The binder covers a surface made of an N-terminal loop and neighboring helices, where charged side chains lie among nonpolar ones. This surface belongs to a sequence from the aspartate carbamoyltransferase catalytic chain of Burkholderiaceae, possibly a single domain of it. All structures and outcomes described here are model predictions, and none comes from an experiment.

Target sequence: MASKVQATPLTQQEFLREAMTTLGMTRAEFAKRISVPIKTLDKWLAPNDTSDFRNMPDVVWAYVREILEWDKKNA

Starting nanobody (VHH): EVQLVESGGGLVQPGRSLTLSCAASGFNLRLYGSGWYRQAPGKQRELVAAIENGEIKYADSVKGRFTISRDNAKNSIYLQMNSLRPEDTALYYCAAGNVISRPSYWGQGTQVTVSS

Co-folded model of the target and the binder:
Amino acid sequence: MASKVQATPLTQQEFLREAMTTLGMTRAEFAKRISVPIKTLDKWLAPNDTSDFRNMPDVVWAYVREILEWDKKNA
Amino acid sequence: EVQLVESGGGLVQPGRSLTLSCAASGFNLRLYGSGWYRQAPGKQRELVAAIENGEIKYADSVKGRFTISRDNAKNSIYLQMNSLRPEDTALYYCAAGNVISRPSYWGQGTQVTVSS
């Protein structure tokens, strides 16, 4: 089964980094876009096994997806 | 333009297997929740399997028999359906967005019929 990728969901950190890349935004720009302090975004980006890590609420996952949909332009 | 295109449906005998495919274009599928819904005649559309918010979820009726997977290079998701039963007969839809609550995008559907 060449080229199939495993069914592992994106991690929180992977999701956020890919969202920023897709939107063409720096960390500072993205934090502003989603209305959170950059310190909070950095905790969401921190590796899971560090004391700085903070779990991202489901509502934030959904909000970022809505921003990605908006960016795809329904206008 | 965003599109989801399903394929792989058909008529199969009980106990056999099928693999459904859904190819996405116009957006990066892995960034959205994505998954499969199905609708049998006279029934409500129901979630079958989803990848969303870092997790994979299945309907109880398909656990152990169906497996969702994703190929990021092909921007596609799949549904491997094993040990098919007549009750699995339905129109199967690929869906994306906030897929567990309210998907933003739907495919046209691919028919799966499990019958002797």

Residues are numbered sequentially along each chain, without an antibody numbering scheme. In the starting design, the binder's CDR1 loop lay against target E18, L68, E69 and K72. CDR2 reached from target A7 and P9 to W61 and R65, while CDR3 met target A62, R65, E66 and E69. Each step made one edit to the best design so far and was compared with it.

## Step 1: N53D

Binder N53, in CDR2, rested against target W61 and hydrogen-bonded to target R65. Changing it to aspartate was predicted to diminish binding. The variant could not be placed reliably, so no contacts explain the loss. A negative charge near arginine looks attractive, but the neutral amide may be easier to bury beside tryptophan.

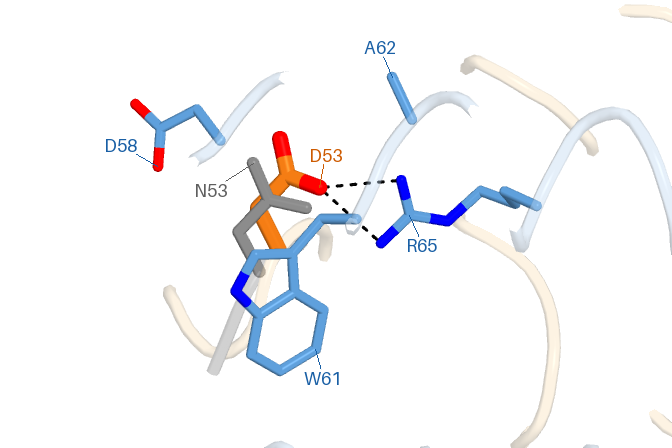
N53D with target D58, W61, A62 and R65; close-ups show the old side chain in gray, the new one in orange and target residues in blue. Dashes in these pictures mark polar contacts in a single prediction; the text follows the consensus of the predictions, so the two can differ.

## Step 2: N53Y

The same asparagine, beside target W61 and R65, became tyrosine. Computed binding went down, and the binder's position was uncertain. A ring could in principle stack on tryptophan, but this one may have been too large to preserve the asparagine's hydrogen bonding.

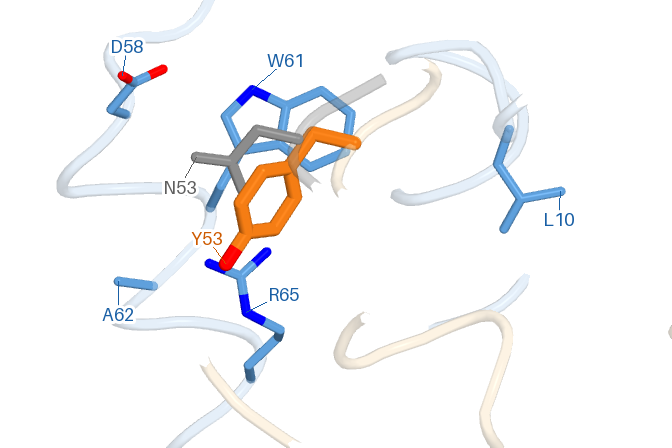
N53Y laid onto the earlier design's pose, with target L10, D58, W61, A62 and R65.

## Step 3: Y32R

In CDR1, binder Y32 lay against target L68 and E69. The variant with arginine there scored below the starting design and had no dependable pose. Any attraction to the glutamate apparently failed to make up for losing the ring.

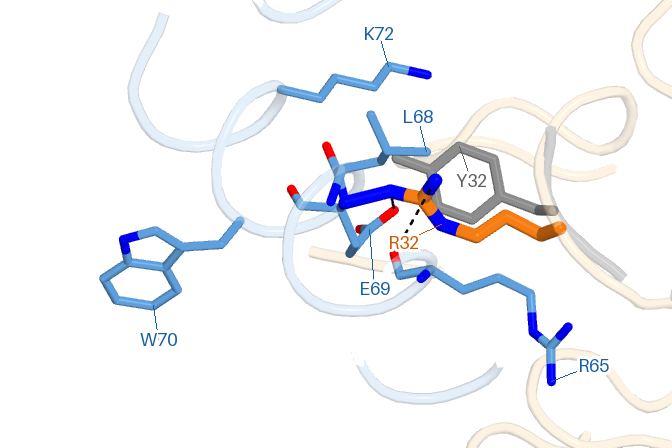
Y32R with target R65, L68, E69, W70 and K72.

## Step 4: G54N

Binder G54, in CDR2, only grazed target P9, L10 and W61. Asparagine in its place was predicted to weaken binding. No clear arrangement emerged, though the loop may need glycine's small size or backbone freedom.

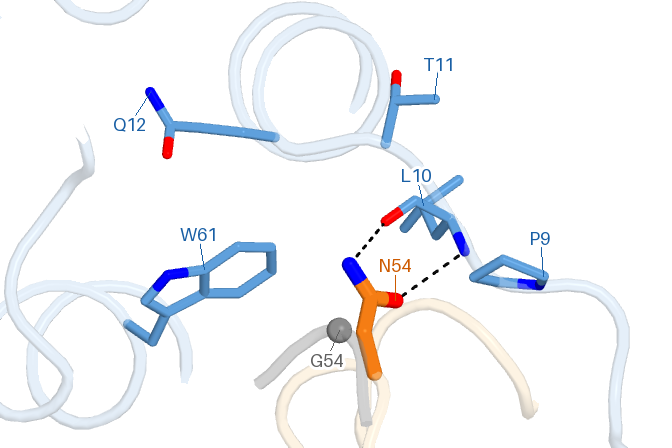
G54N with target P9, L10, T11, Q12 and W61.

## Step 5: S104R

Arginine replaced binder S104, a CDR3 residue hydrogen-bonded to target E69. Computed binding stayed about level, and the edit was not kept.

The arginine formed a salt bridge with target E66 and leaned on target E69, and hydrogen bonds appeared elsewhere. It also approached the positive charge of target K73, while binder Y32 lost its packing against target E69. These gains and costs may have canceled.

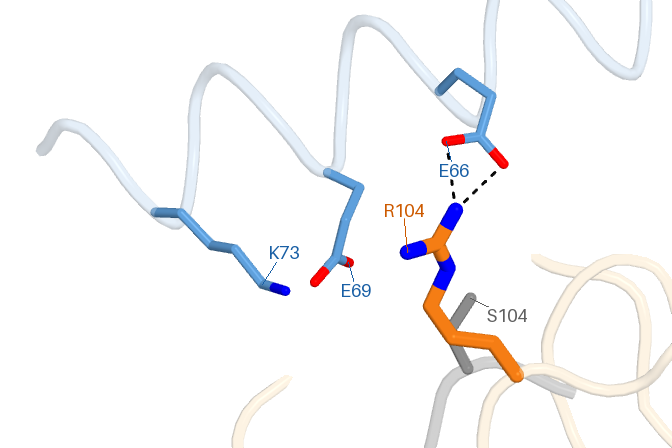
S104R with target E66, E69 and K73.

## Step 6: Y32A

Binder Y32, whose contacts were target L68 and E69, was cut back to alanine. This was predicted to diminish binding, and the complex was poorly defined. A methyl group probably could not cover the surface that the ring had covered.

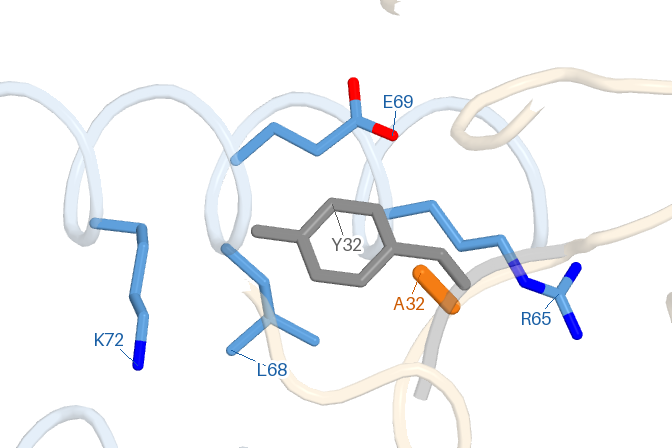
Y32A with target R65, L68, E69 and K72.

## Step 7: I51F

Binder I51, in CDR2, touched P9 in the target's N-terminal loop. With phenylalanine there, computed binding went up sharply, and the variant became the best design so far.

The ring lay against both target T8 and P9. Binder R70, in the framework, also gained contact with target Q6 and hydrogen bonds to that residue and the P9 backbone. Aromatic rings pair well with proline, and this one may have helped seat the target loop against the framework.

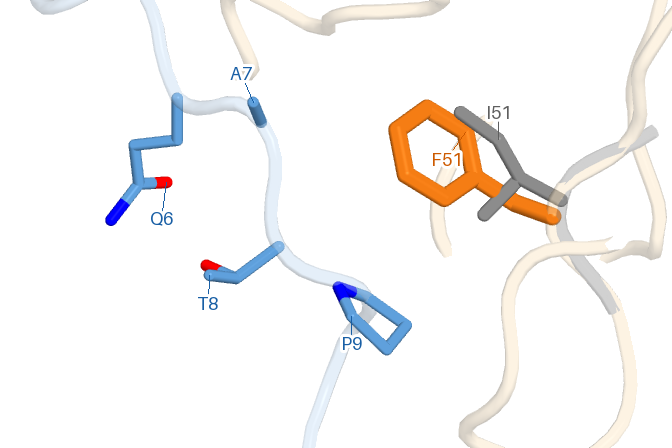
I51F with target Q6, A7, T8 and P9.

## Step 8: E52A

Binder E52, in CDR2, lay against target R65 and formed a salt bridge with it. Alanine at this position scored far below the best design so far. The pose was unreliable, but removing the arginine's charge partner is a plausible cause.

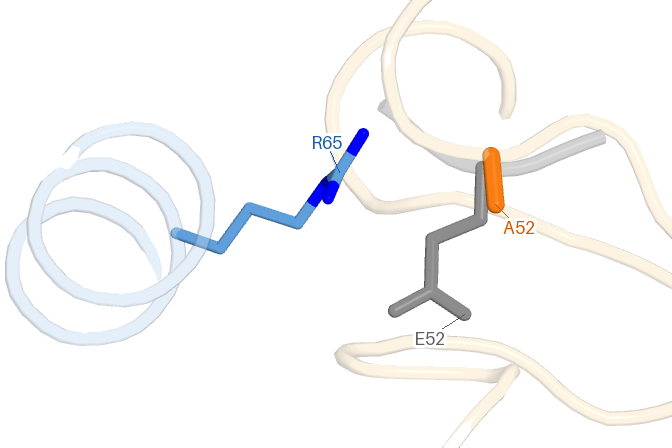
E52A with target R65.

## Step 9: F51Q

The binder's F51, against target T8 and P9, was exchanged for glutamine. The edit was predicted to weaken binding greatly. Glutamine hardly reached either residue, and binder S69 lost contact with target A7. A flexible polar chain seems a poor substitute for a broad nonpolar face here.

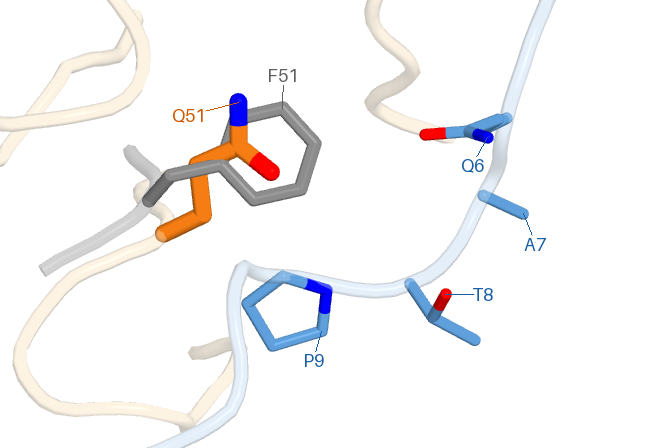
F51Q with target Q6, A7, T8 and P9.

## Step 10: G33A

Binder G33, in CDR1, made only glancing contact with target R65. Alanine was predicted to boost binding greatly, and it was carried forward alongside F51.

The alanine itself still only brushed the arginine, but its neighbors shifted. The binder's L31 backbone hydrogen-bonded to target R65, binder N28 bonded to target E18, and binder Y32 moved its packing from target L68 to R65. Binder E52 stopped packing against that arginine, and binder R70 lost a hydrogen bond to target Q6. The benefit was probably indirect, perhaps because alanine restricts the loop to a useful shape.

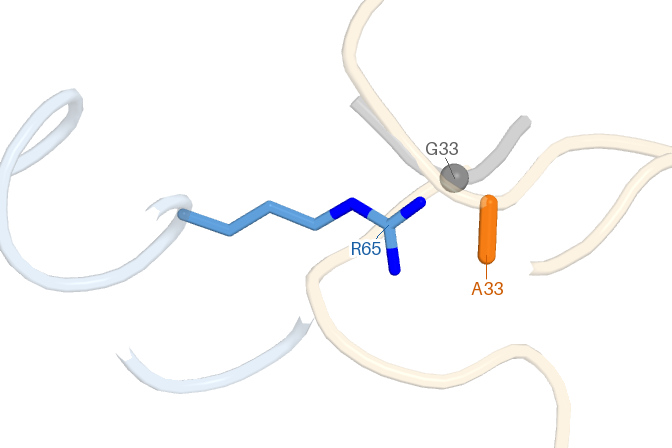
G33A with target R65.

## Step 11: Y32I

Binder Y32 now rested against target R65 and E69 and hydrogen-bonded to the latter. With isoleucine in its place, computed binding went down steeply, and no trustworthy pose emerged. Isoleucine has neither ring nor hydroxyl, which suggests that nonpolar bulk alone was insufficient.

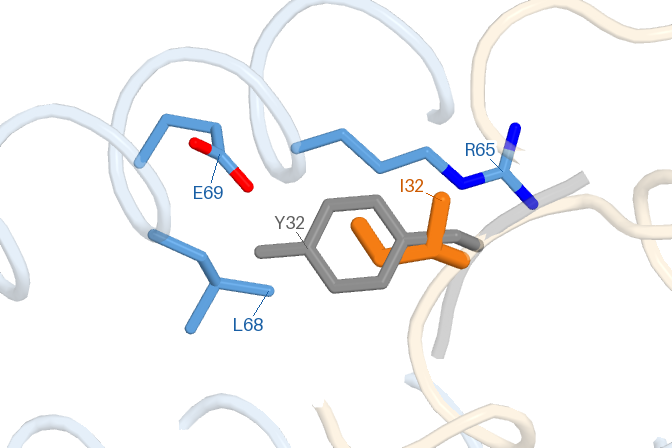
Y32I laid onto the earlier design's pose, with target R65, L68 and E69.

## Step 12: Y32V

Valine replaced the same tyrosine beside target R65 and E69. The variant scored far below the best design so far, with its placement unresolved. A short, branched side chain presumably could not span those residues, and it offers no hydrogen bond.

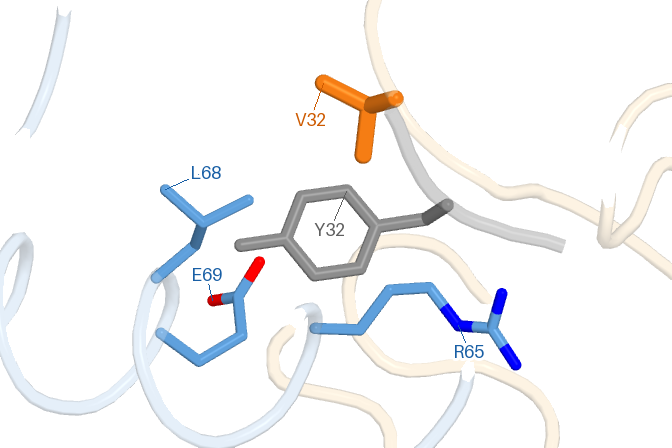
Y32V with target R65, L68 and E69.

## Step 13: Y32D

Aspartate put a negative charge where binder Y32 met target R65 and E69. This was predicted to diminish binding severely, and the geometry was again uncertain. Repulsion from the glutamate may have contributed, but loss of the tyrosine's ring and hydroxyl better fits all the replacements tried.

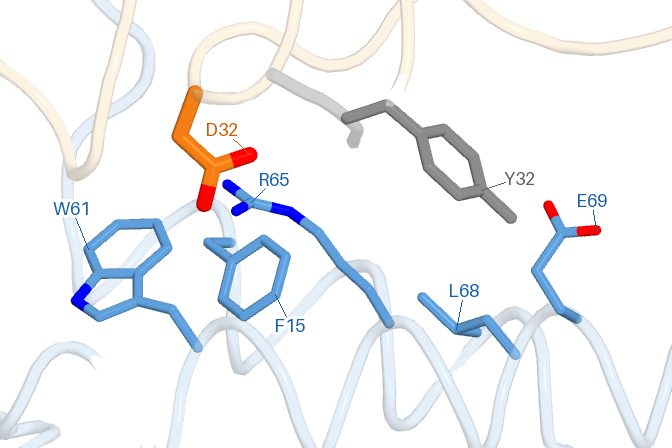
Y32D laid onto the earlier design's pose, with target F15, W61, R65, L68 and E69.

## Step 14: N98T

Binder N98, in CDR3, touched target A62 and R65 and hydrogen-bonded to target E66, to the A62 backbone and, through its own backbone, to R65. Threonine was predicted to strengthen binding, and it joined A33 and F51 in the best design so far.

Threonine kept the bonds to target R65 and E66 and traded contact with A62 for packing against E66. Binder Y105 settled against target E69, although binder G26, N28 and Y32 lost contacts. A compact side chain that still hydrogen-bonds may fit this helix more closely.

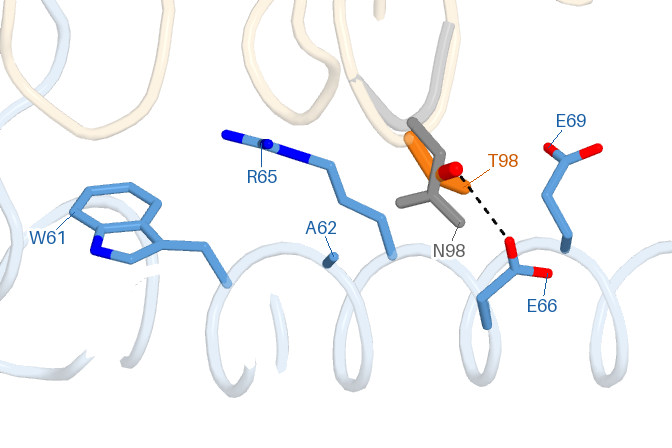
N98T with target W61, A62, R65, E66 and E69.

## Step 15: L31Y

Binder L31, in CDR1, sat among target F15, E18 and L68, with its backbone bonded to target R65. When it became tyrosine, computed binding went down markedly. The backbone bond and the contact with target E18 survived, but packing against F15 and L68 did not. Tyrosine was probably too long or too polar for this patch.

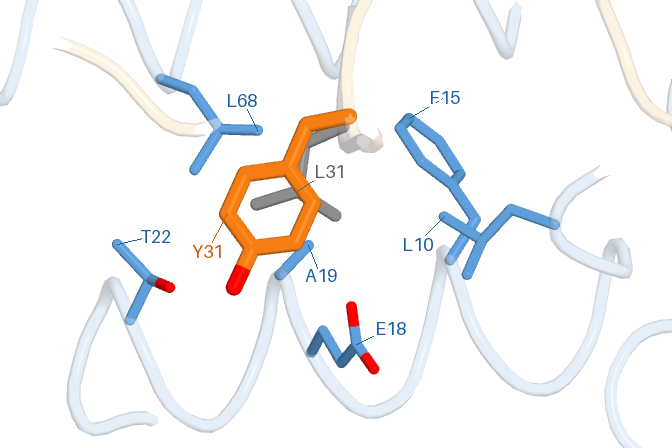
L31Y with target L10, F15, E18, A19, T22 and L68.

## Step 16: I56Y

Tyrosine replaced binder I56, a CDR2 residue resting on target P9. The result scored far below the best design so far.

The tyrosine touched target A7, T8 and P9 and hydrogen-bonded to the backbones of A7 and T8. However, binder S69 lost target A7, and binder R70 lost its hold on target P9. The new contacts seem to have come at the expense of more valuable ones made by the framework.

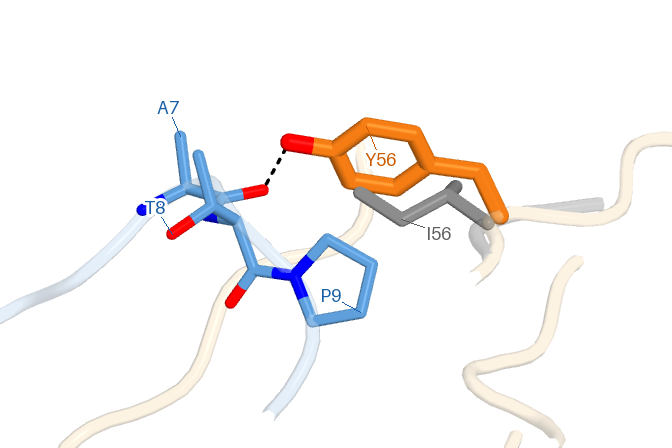
I56Y with target A7, T8 and P9.

## Step 17: N53L

By this stage binder N53 hydrogen-bonded to target D58 and R65 while lying against target W61. Leucine was predicted to weaken binding greatly, and the variant could not be positioned with confidence. Because leucine is close to asparagine in size, the loss points to the amide's hydrogen bonds.

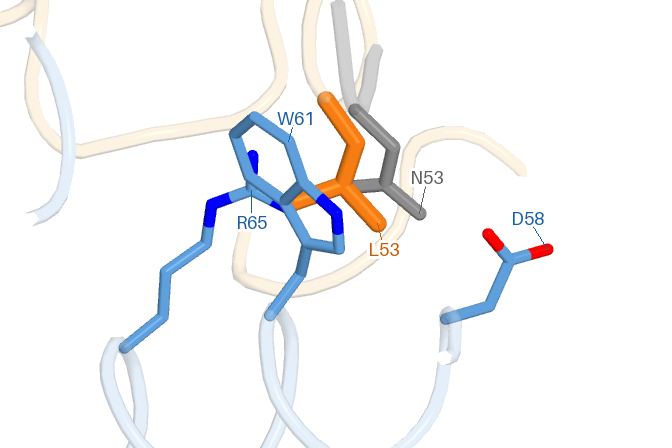
N53L laid onto the earlier design's pose, with target D58, W61 and R65.

## Step 18: E52Q

Binder E52, now only skimming target R65, was changed to its neutral counterpart, glutamine. Computed binding went down. Glutamine made no consistent contact with the target. Together with the alanine result, this suggests that the negative charge helped even without a close salt bridge.

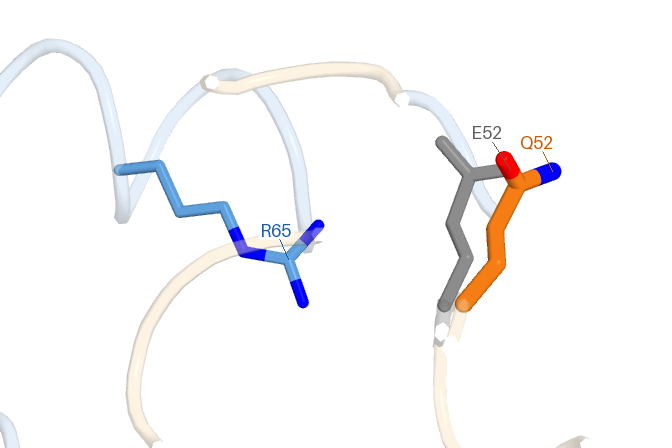
E52Q with target R65.

## Step 19: A33E

Glutamate replaced binder A33, which lay at the edge of target R65. The edit was predicted to diminish binding greatly and was not kept.

The glutamate nevertheless formed a salt bridge with that arginine, and both it and binder Y32 packed against it. These contacts do not explain the loss. Burying a larger, charged group may have cost more than the pairing returned.

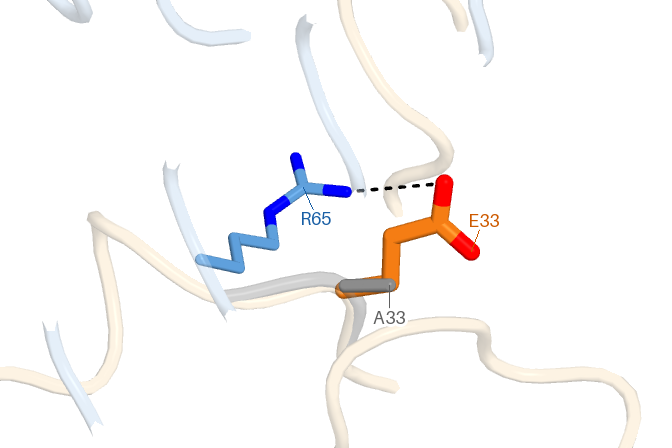
A33E with target R65.

## What the predictions favor

The best design overall was G33A/I51F/N98T, from step 14. It scored far above the start and had a confidently predicted interface.

Final sequence: EVQLVESGGGLVQPGRSLTLSCAASGFNLRLYASGWYRQAPGKQRELVAAFENGEIKYADSVKGRFTISRDNAKNSIYLQMNSLRPEDTALYYCAAGTVISRPSYWGQGTQVTVSS

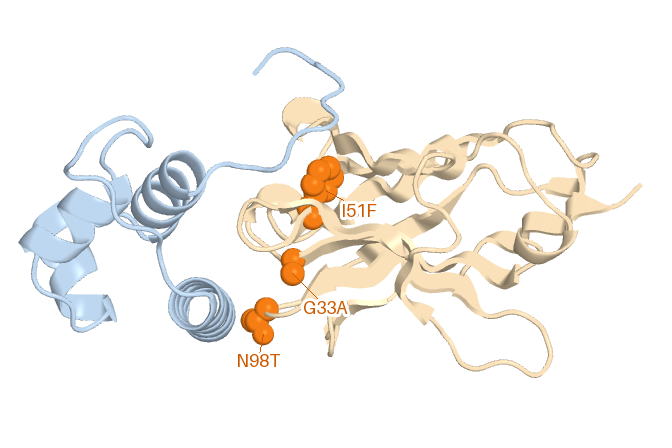
The final complex, with the target in pale blue, the binder in pale orange and side chains that differ from the start as orange spheres.

Along the target's N-terminal loop, the predictions favored phenylalanine at binder position 51, against target T8 and P9, with isoleucine at binder 56 and glycine at 54. The binder's framework residues S69, R70, D71 and A73 also lined this loop, although no edit tested them.

On the helices, the predictions favored leucine at binder 31 for target F15 and L68, and tyrosine at binder 32 for target E69. Around target R65, the preferred binder residues were a small alanine at 33, an acidic glutamate at 52, a neutral, hydrogen-bonding asparagine at 53 and a compact, polar threonine at 98.

The predictions argued against replacing binder Y32 or N53, neutralizing position 52, making 51 polar, or putting tyrosine at 31 or 56. They also gave no reason to add a charge merely because an opposite one lay nearby: a new salt bridge left computed binding level at binder 104 and accompanied a large loss at binder 33.